Biochemist: The site on this MerR family transcriptional regulator mixes greasy leucines and methionines with charged side chains. How does a minibinder cover the former without stranding the latter?

The target: MAREKYILVSHYCKHAQIEDSFLKNLHEYGLVTFEKKENDVFIDEKDISEIEKMFRLHTDLGINFEGLDAIKQMLKRMKKMEKQLDLLQKKLGFYQTN

The starting binder: NSSEESSEEFQEALEMAEEAAEELIEELGSSPIMKLLISLAAPLAAVFLHRKSRKSGSKVTREEIRDGVEKLVDFMIDVFFN

Computed backbone of the complex, before any changes:
Amino acid sequence: MAREKYILVSHYCKHAQIEDSFLKNLHEYGLVTFEKKENDVFIDEKDISEIEKMFRLHTDLGINFEGLDAIKQMLKRMKKMEKQLDLLQKKLGFYQTN
Amino acid sequence: NSSEESSEEFQEALEMAEEAAEELIEELGSSPIMKLLISLAAPLAAVFLHRKSRKSGSKVTREEIRDGVEKLVDFMIDVFFN
């Protein structure tokens, strides 16, 4: 029985009218995780929204896979920095409230 | 002259993208994180769409810029908060 939260890549690509090569390139750049079971390749259903957004960025804005990767890496660094700043600000607020 | 025309077109794209960003900040909220994400998305969308327009020989429109900024912001929000 197929898992409800994982979707077979070949079926998804047919349904979404997205070329298999696009998903394979996303995987090569680390932008999507494939779950391999025997000879079949699956993606997590939770990842579909982001995949489709990356597809539209690629087709509509002409952003290549390196560009998508760079944007994602930059955002992940910003998120880490934001968390560190928030922690430091809480420490400063603690000392300054007395 | 072609180089000068392209530079002027890029500046127009940047201005349209900044206008779209101001509208999006008003619509999506003015939190520092949202302002940062939107302010990064605007010049990126302008750069990519301008490059694409040079390859196709057409001029980027205000609608294309607004749509591109919105799509990029949507993606950036998804990545940043998930």
């Amino acid at each position: 029985m197929a898992r409800e939260k994982y979707i077979l890549v070949s079926h998804y690509c047919k349904h979404a009218q997205i070329e298999d090569s696009f998903l394979k390139n996303l995987h090569e750049y680390g932008l999507v995780t494939f779950e391999k079971k025997e000879n079949d390749v699956f993606i997590d259903e939770k990842d579909i929204s982001e995949i489709e957004k990356m597809f539209r960025l690629h087709t509509d804005l002409g952003i290549n896979f390196e560009g998508l990767d760079a944007i994602k890496q930059m955002l992940k660094r910003m998120k880490k920095m934001e968390k560190q700043l928030d922690l430091l600000q809480k420490k400063l607020g603690f000392y300054q409230t007395n | 002259n072609s180089s000068e025309e392209s530079s002027e077109e890029f500046q127009e794209a940047l201005e349209m993208a900044e206008e779209a960003a101001e509208e999006l900040i008003e619509e999506l909220g003015s939190s520092p994180i949202m302002k940062l994400l939107i302010s990064l998305a605007a010049p990126l969308a302008a750069v990519f769409l301008h490059r694409k327009s040079r390859k196709s020989g057409s001029k980027v429109t205000r609608e294309e810029i607004r749509d591109g900024v919105e799509k990029l912001v949507d993606f950036m929000i998804d990545v940043f908060f998930n």

Structural biologist: Its second and third helices lie against that mostly helical surface. Every structure and outcome here is computed, not measured.

Biochemist: Take the binder mutations L36Y and K52Y. Leu36 touches target Met78, and Lys52 hydrogen-bonds to the backbone of target Thr59 and Asp60. Does binding survive intact?

Structural biologist: No, it is predicted to weaken. Tyr36 still meets Met78. Tyr52 reaches target Leu61 and Gly62 but keeps only the Thr59 hydrogen bond. Losing a positive charge beside Asp60 may matter, though either mutation could be responsible.

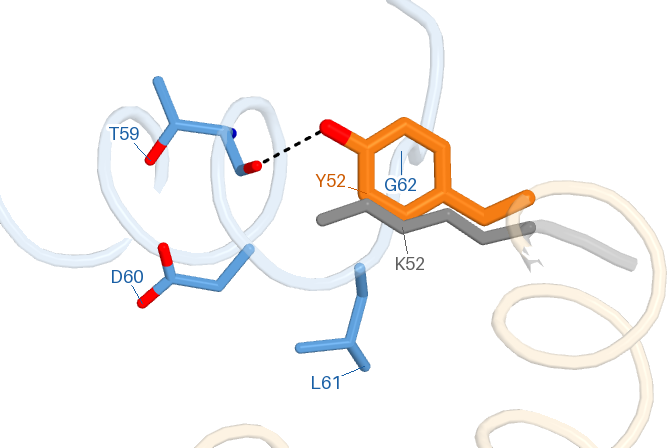
K52Y beside target Thr59, Asp60, Leu61 and Gly62, with the old side chain gray, the new one orange and target residues blue. The close-ups each come from a single predicted structure, whose polar contacts are dashed; the description keeps to bonds found in a majority of the models.

Biochemist: Would L36R with L49Y help or hurt? Those leucines rest against target Met78 and Leu61, respectively.

Structural biologist: Hurt, badly, in the prediction. No reliable pose emerges. Putting a charge and a bulky polar ring at hydrophobic contacts is a plausible cause.

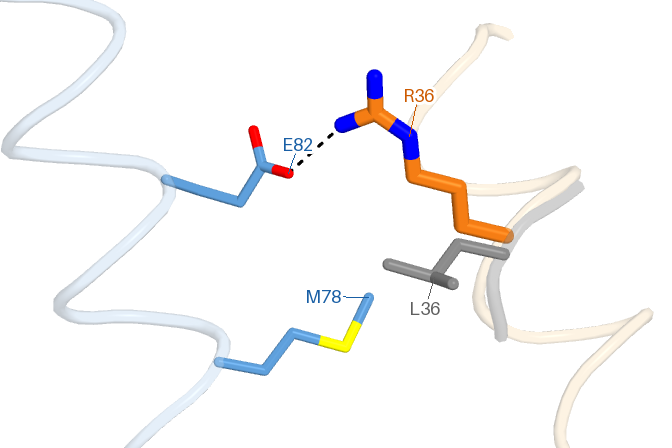
L36R with target Met78 and Glu82.

Biochemist: Gain, loss or no change from L72F with D78G? Leu72 contacts target Leu57, and Asp78 sits near the like charge of target Glu50.

Structural biologist: A large predicted loss, with the binder's placement uncertain. The ring may crowd the interface, or glycine may loosen the third helix.

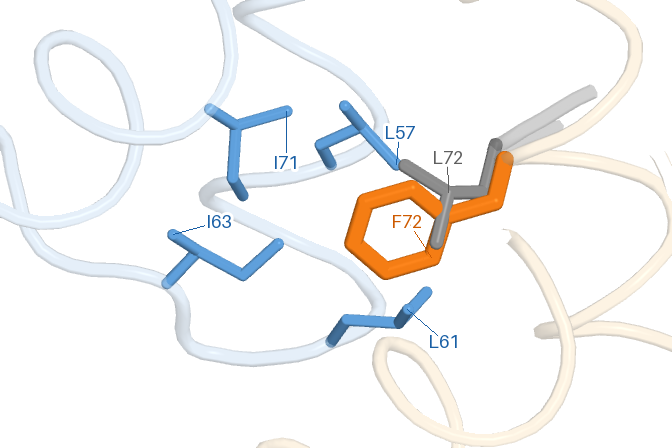
L72F with target Leu57, Leu61, Ile63 and Ile71.

Biochemist: Should M76A be avoided? Met76 lies against target Leu75.

Structural biologist: Not necessarily; it is predicted to be about neutral. Alanine still touches Leu75, and the binder's Phe75 now does too, perhaps compensating. The starting sequence remains the working design.

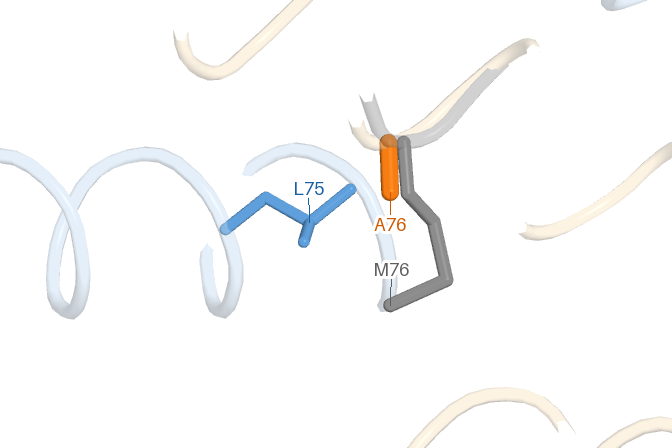
M76A with target Leu75.

Biochemist: Phe80 touches target Met78, Lys79 and Glu82, with a backbone hydrogen bond to Lys79. Does binding survive F80V intact?

Structural biologist: No, predicted binding weakens. Valine keeps the hydrogen bond and meets target Leu75 and Lys79, but loses Met78 and Glu82. It is probably too short.

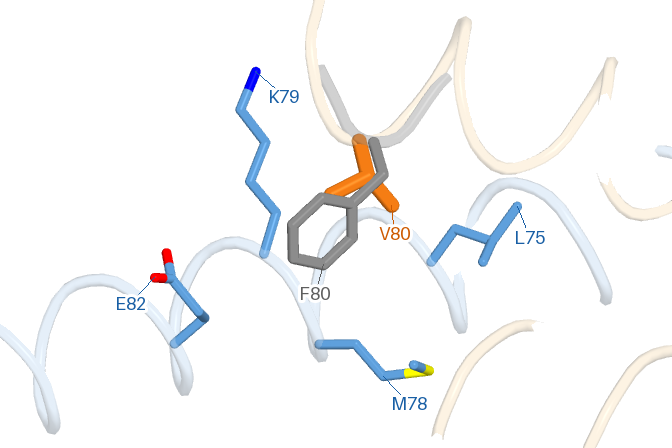
F80V with target Leu75, Met78, Lys79 and Glu82.

Biochemist: Would F80I help or hurt at those same contacts?

Structural biologist: Hurt, according to the model. Isoleucine has the same partners as valine, suggesting that a branched aliphatic chain cannot replace the ring's reach.

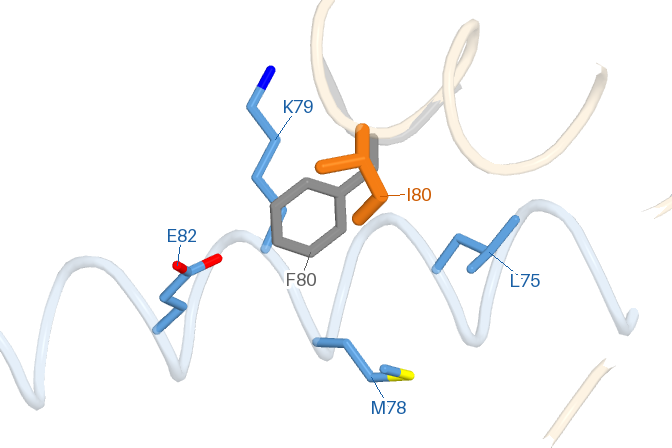
F80I with target Leu75, Met78, Lys79 and Glu82.

Biochemist: Gain, loss or no change from I33F with F81Y? Ile33 only grazes target Glu82, and Phe81 grazes target Lys79.

Structural biologist: Essentially no predicted change. Phe33 settles against target Glu82 and Leu85, while Tyr81 stays marginal. Added contact at the rim seems worth little, and neither mutation is kept.

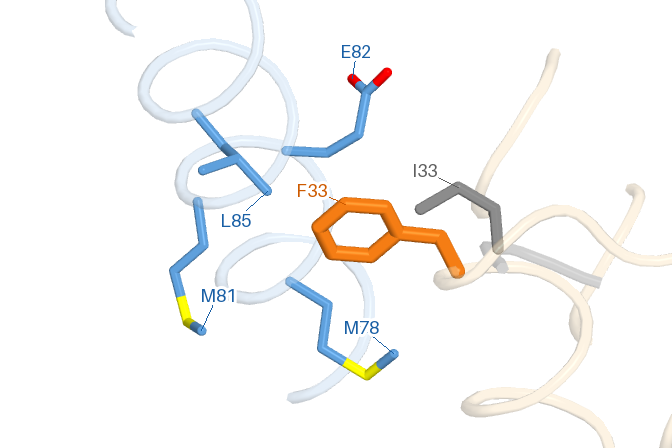
I33F with target Met78, Met81, Glu82 and Leu85.

Biochemist: Should D78E be avoided? Asp78 is the acid near target Glu50.

Structural biologist: No, it boosts predicted binding. Glutamate forms a salt bridge with target Lys53, hydrogen-bonds to target Ser49 and lies along Glu50. The extra methylene probably lets the same charge reach favorable partners. This becomes the working design.

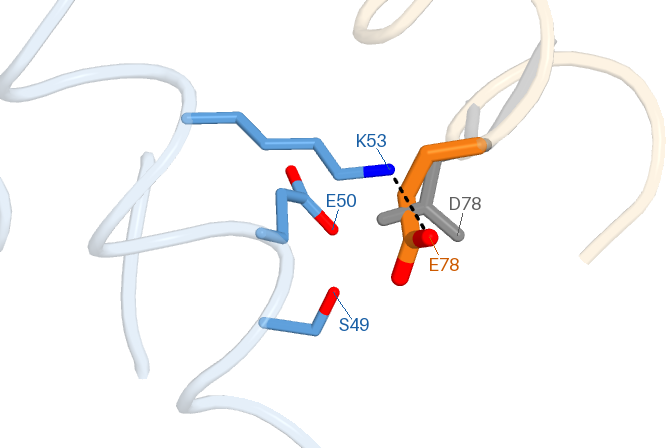
D78E with target Ser49, Glu50 and Lys53.

Biochemist: Does that design's binding survive M76F with F80V intact? Met76 touches target Leu75, and Phe80 spans target Met78, Lys79 and Glu82.

Structural biologist: No, it is expected to weaken. Phe76 adds target Ile71, but Val80 again gives up Met78 and Glu82, and the binder's Phe75 loses target Lys72. Since F80V was unfavorable alone, it may explain the drop.

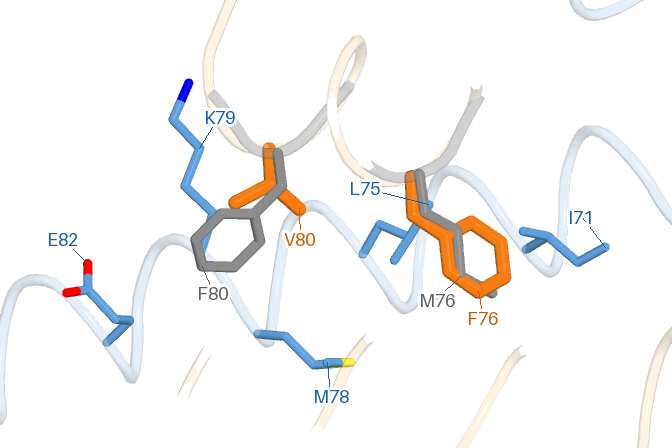
F80V and M76F with target Ile71, Leu75, Met78, Lys79 and Glu82.

Biochemist: Would L49F help or hurt where Leu49 meets target Leu61?

Structural biologist: Hurt, and the predicted drop is large. The ring still touches Leu61, but the binder's Lys52 loses its hydrogen bond to target Thr59, and its Lys71 no longer nestles against target Asp60. Extra bulk probably disturbs the neighbors, which would also fit the design containing L49Y.

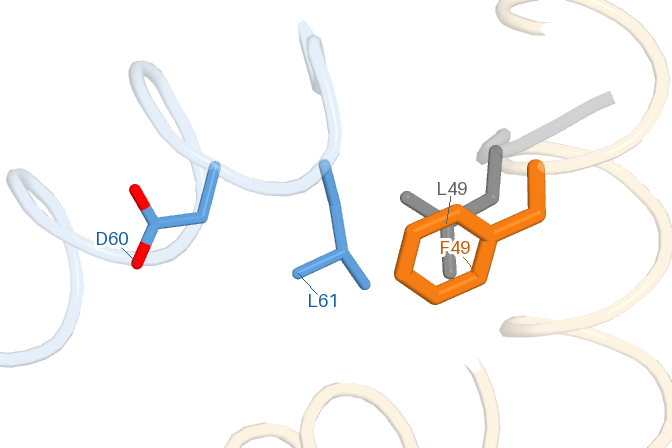
L49F with target Asp60 and Leu61.

Biochemist: Gain, loss or no change from F75S with F80N? Phe75 sits among target Glu50, Lys53, Met54, Leu57, Ile71 and Lys72, while Phe80 covers the target's Met78 end.

Structural biologist: A large predicted loss, without a dependable pose. Small polar side chains presumably leave both surfaces uncovered, though I cannot divide the cost between them.

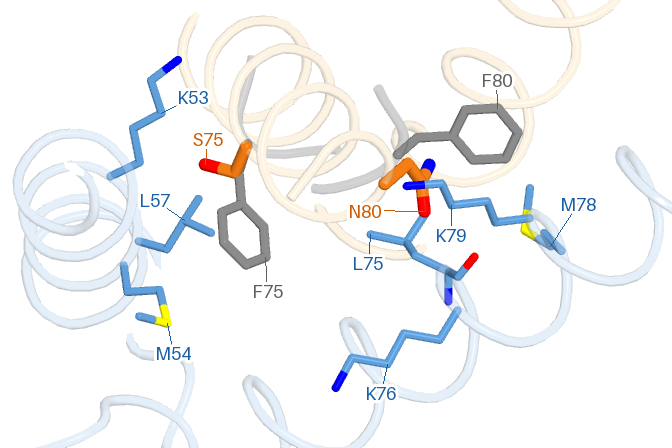
F75S and F80N laid onto the earlier design's pose, with target Lys53, Met54, Leu57, Leu75, Lys76, Met78 and Lys79.

Biochemist: Should L37Y with F80Y be avoided? Leu37 just brushes target Leu75 and Met78, and Phe80 has its usual partners.

Structural biologist: Not necessarily; the pair is about neutral in the model. Tyr37 contacts both residues and hydrogen-bonds to the Leu75 backbone. Tyr80 keeps target Lys79 and hydrogen-bonds to target Glu82, but leaves Met78. Gains and losses may cancel, and the working design stands.

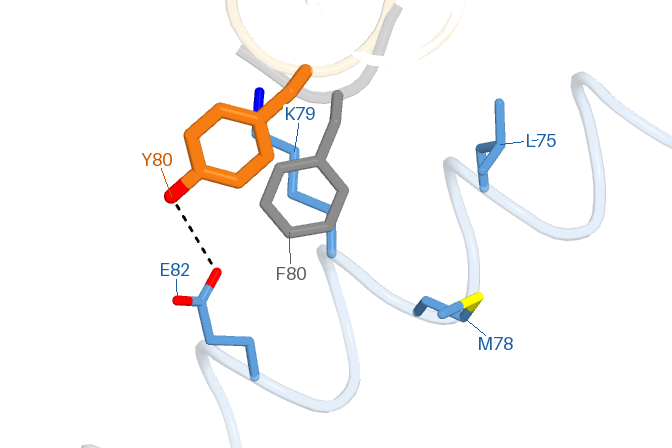
F80Y with target Leu75, Met78, Lys79 and Glu82.

Biochemist: Does binding survive L49I with D74E intact? Leu49 touches target Leu61, and Asp74 forms a salt bridge with target Lys53.

Structural biologist: No, predicted binding falls. Ile49 keeps Leu61, and Glu74 touches Lys53 without the salt bridge. Either that loss or isoleucine's different branching could account for it.

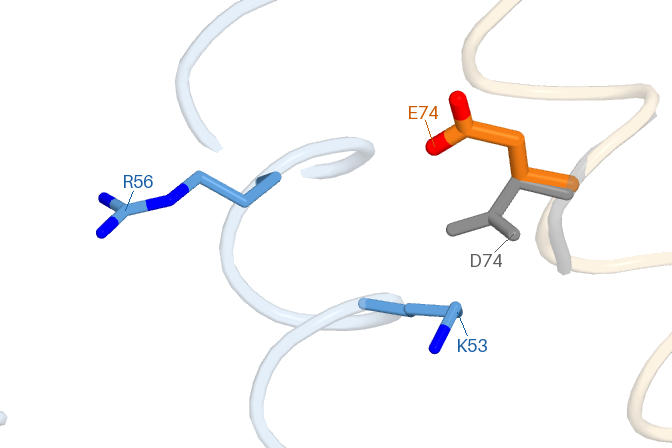
D74E with target Lys53 and Arg56.

Biochemist: Would D74K with V79N help or hurt? Asp74 pairs with target Lys53, and Val79 rests against target Lys72 and Leu75.

Structural biologist: Hurt, severely, by the prediction. Lys74 finds no stable partner, perhaps repelled by target Lys53 and Arg56. Asn79 keeps valine's contacts but puts an amide against a leucine. Both could contribute.

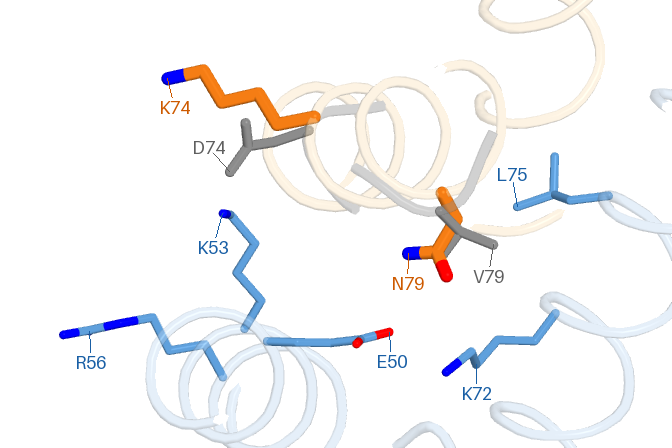
V79N and D74K with target Glu50, Lys53, Arg56, Lys72 and Leu75.

Biochemist: Gain, loss or no change from S7A with F48A? Ser7, in the first helix, has no lasting target contact, while Phe48 touches target Leu61 and Ile63.

Structural biologist: A predicted gain, and both enter the working design. Ala48 keeps the same partners and Ala7 has none, so the contacts don't explain it. Less crowding at position 48 or alanine's preference for helices might contribute.

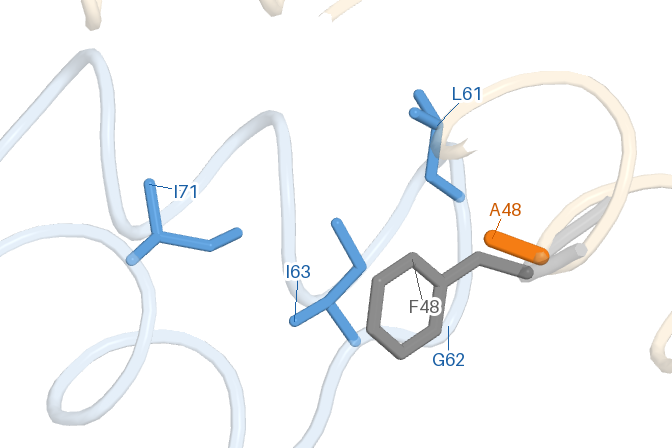
F48A with target Leu61, Gly62, Ile63 and Ile71.

Biochemist: Should A13T with K71L be avoided? Ala13 makes no consistent target contact, and the binder's Lys71 forms a salt bridge with target Asp60.

Structural biologist: No, the pair boosts predicted binding and is carried forward. Leu71 lies against target Arg56 and Leu57, while Thr13 stays off the interface. The binder's Asp67 is no longer near the like charge of Asp60, though its Asp74 loses the Lys53 salt bridge. Hydrophobic contact may outweigh the lost ion pairs, but K71L is not isolated.

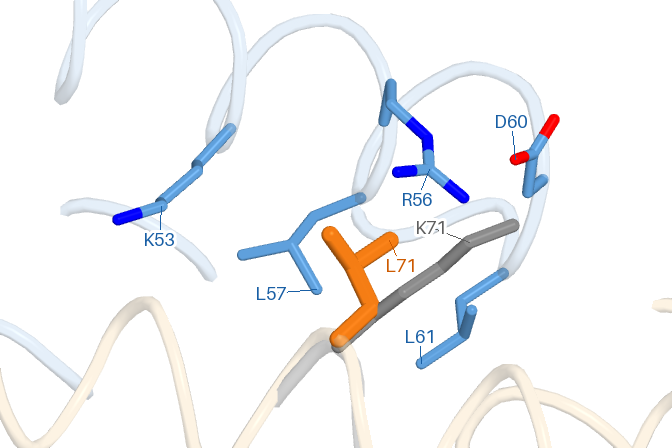
K71L with target Lys53, Arg56, Leu57, Asp60 and Leu61.

Biochemist: Which design comes out best overall?

Structural biologist: That one, carrying S7A, A13T, F48A, K71L and D78E. It is predicted to bind far better than the start, with a confidently modelled interface.

Its sequence: NSSEESAEEFQETLEMAEEAAEELIEELGSSPIMKLLISLAAPLAAVALHRKSRKSGSKVTREEIRDGVELLVDFMIEVFFN

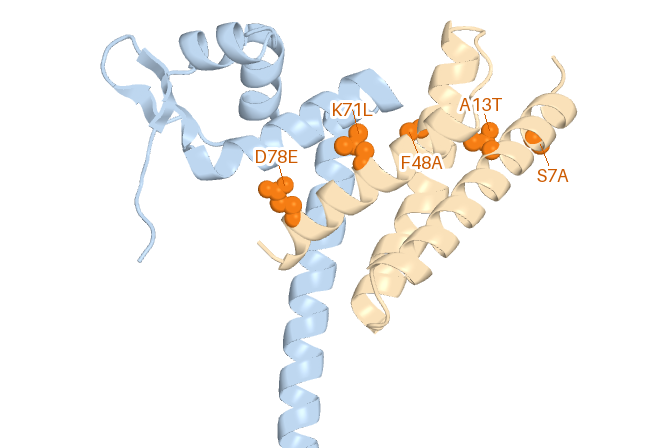
The final complex, with the target pale blue, the binder pale orange and side chains that differ from the start as orange spheres.

Biochemist: So what does this target want from a binder?

Structural biologist: The predictions favor a hydrophobic core of contacts with well-fitted side chains. On the binder, Phe75 lies centrally over target Met54, Leu57 and Ile71, and an aromatic ring at 80 reaches toward target Lys79 and Glu82. Leucine suits 49, against target Leu61. Leu36 and Leu40 cover target Met78, Leu72 meets target Leu57, and Val79 meets target Leu75. Alanine suffices at 76, and alanine at 48 and leucine at 71 each feature in a favored pair.

At the polar edges, they favor glutamate at 78, long enough to reach target Ser49 and Lys53, and keeping Asp74 near Lys53 and Lys52 beside the backbone of target Thr59 and Asp60. They argue against a ring at 49 and valine or isoleucine at 80. Less certainly, because those mutations come in pairs, they argue against a positive charge at 36 or 74 and small polar residues at 75, 79 or 80.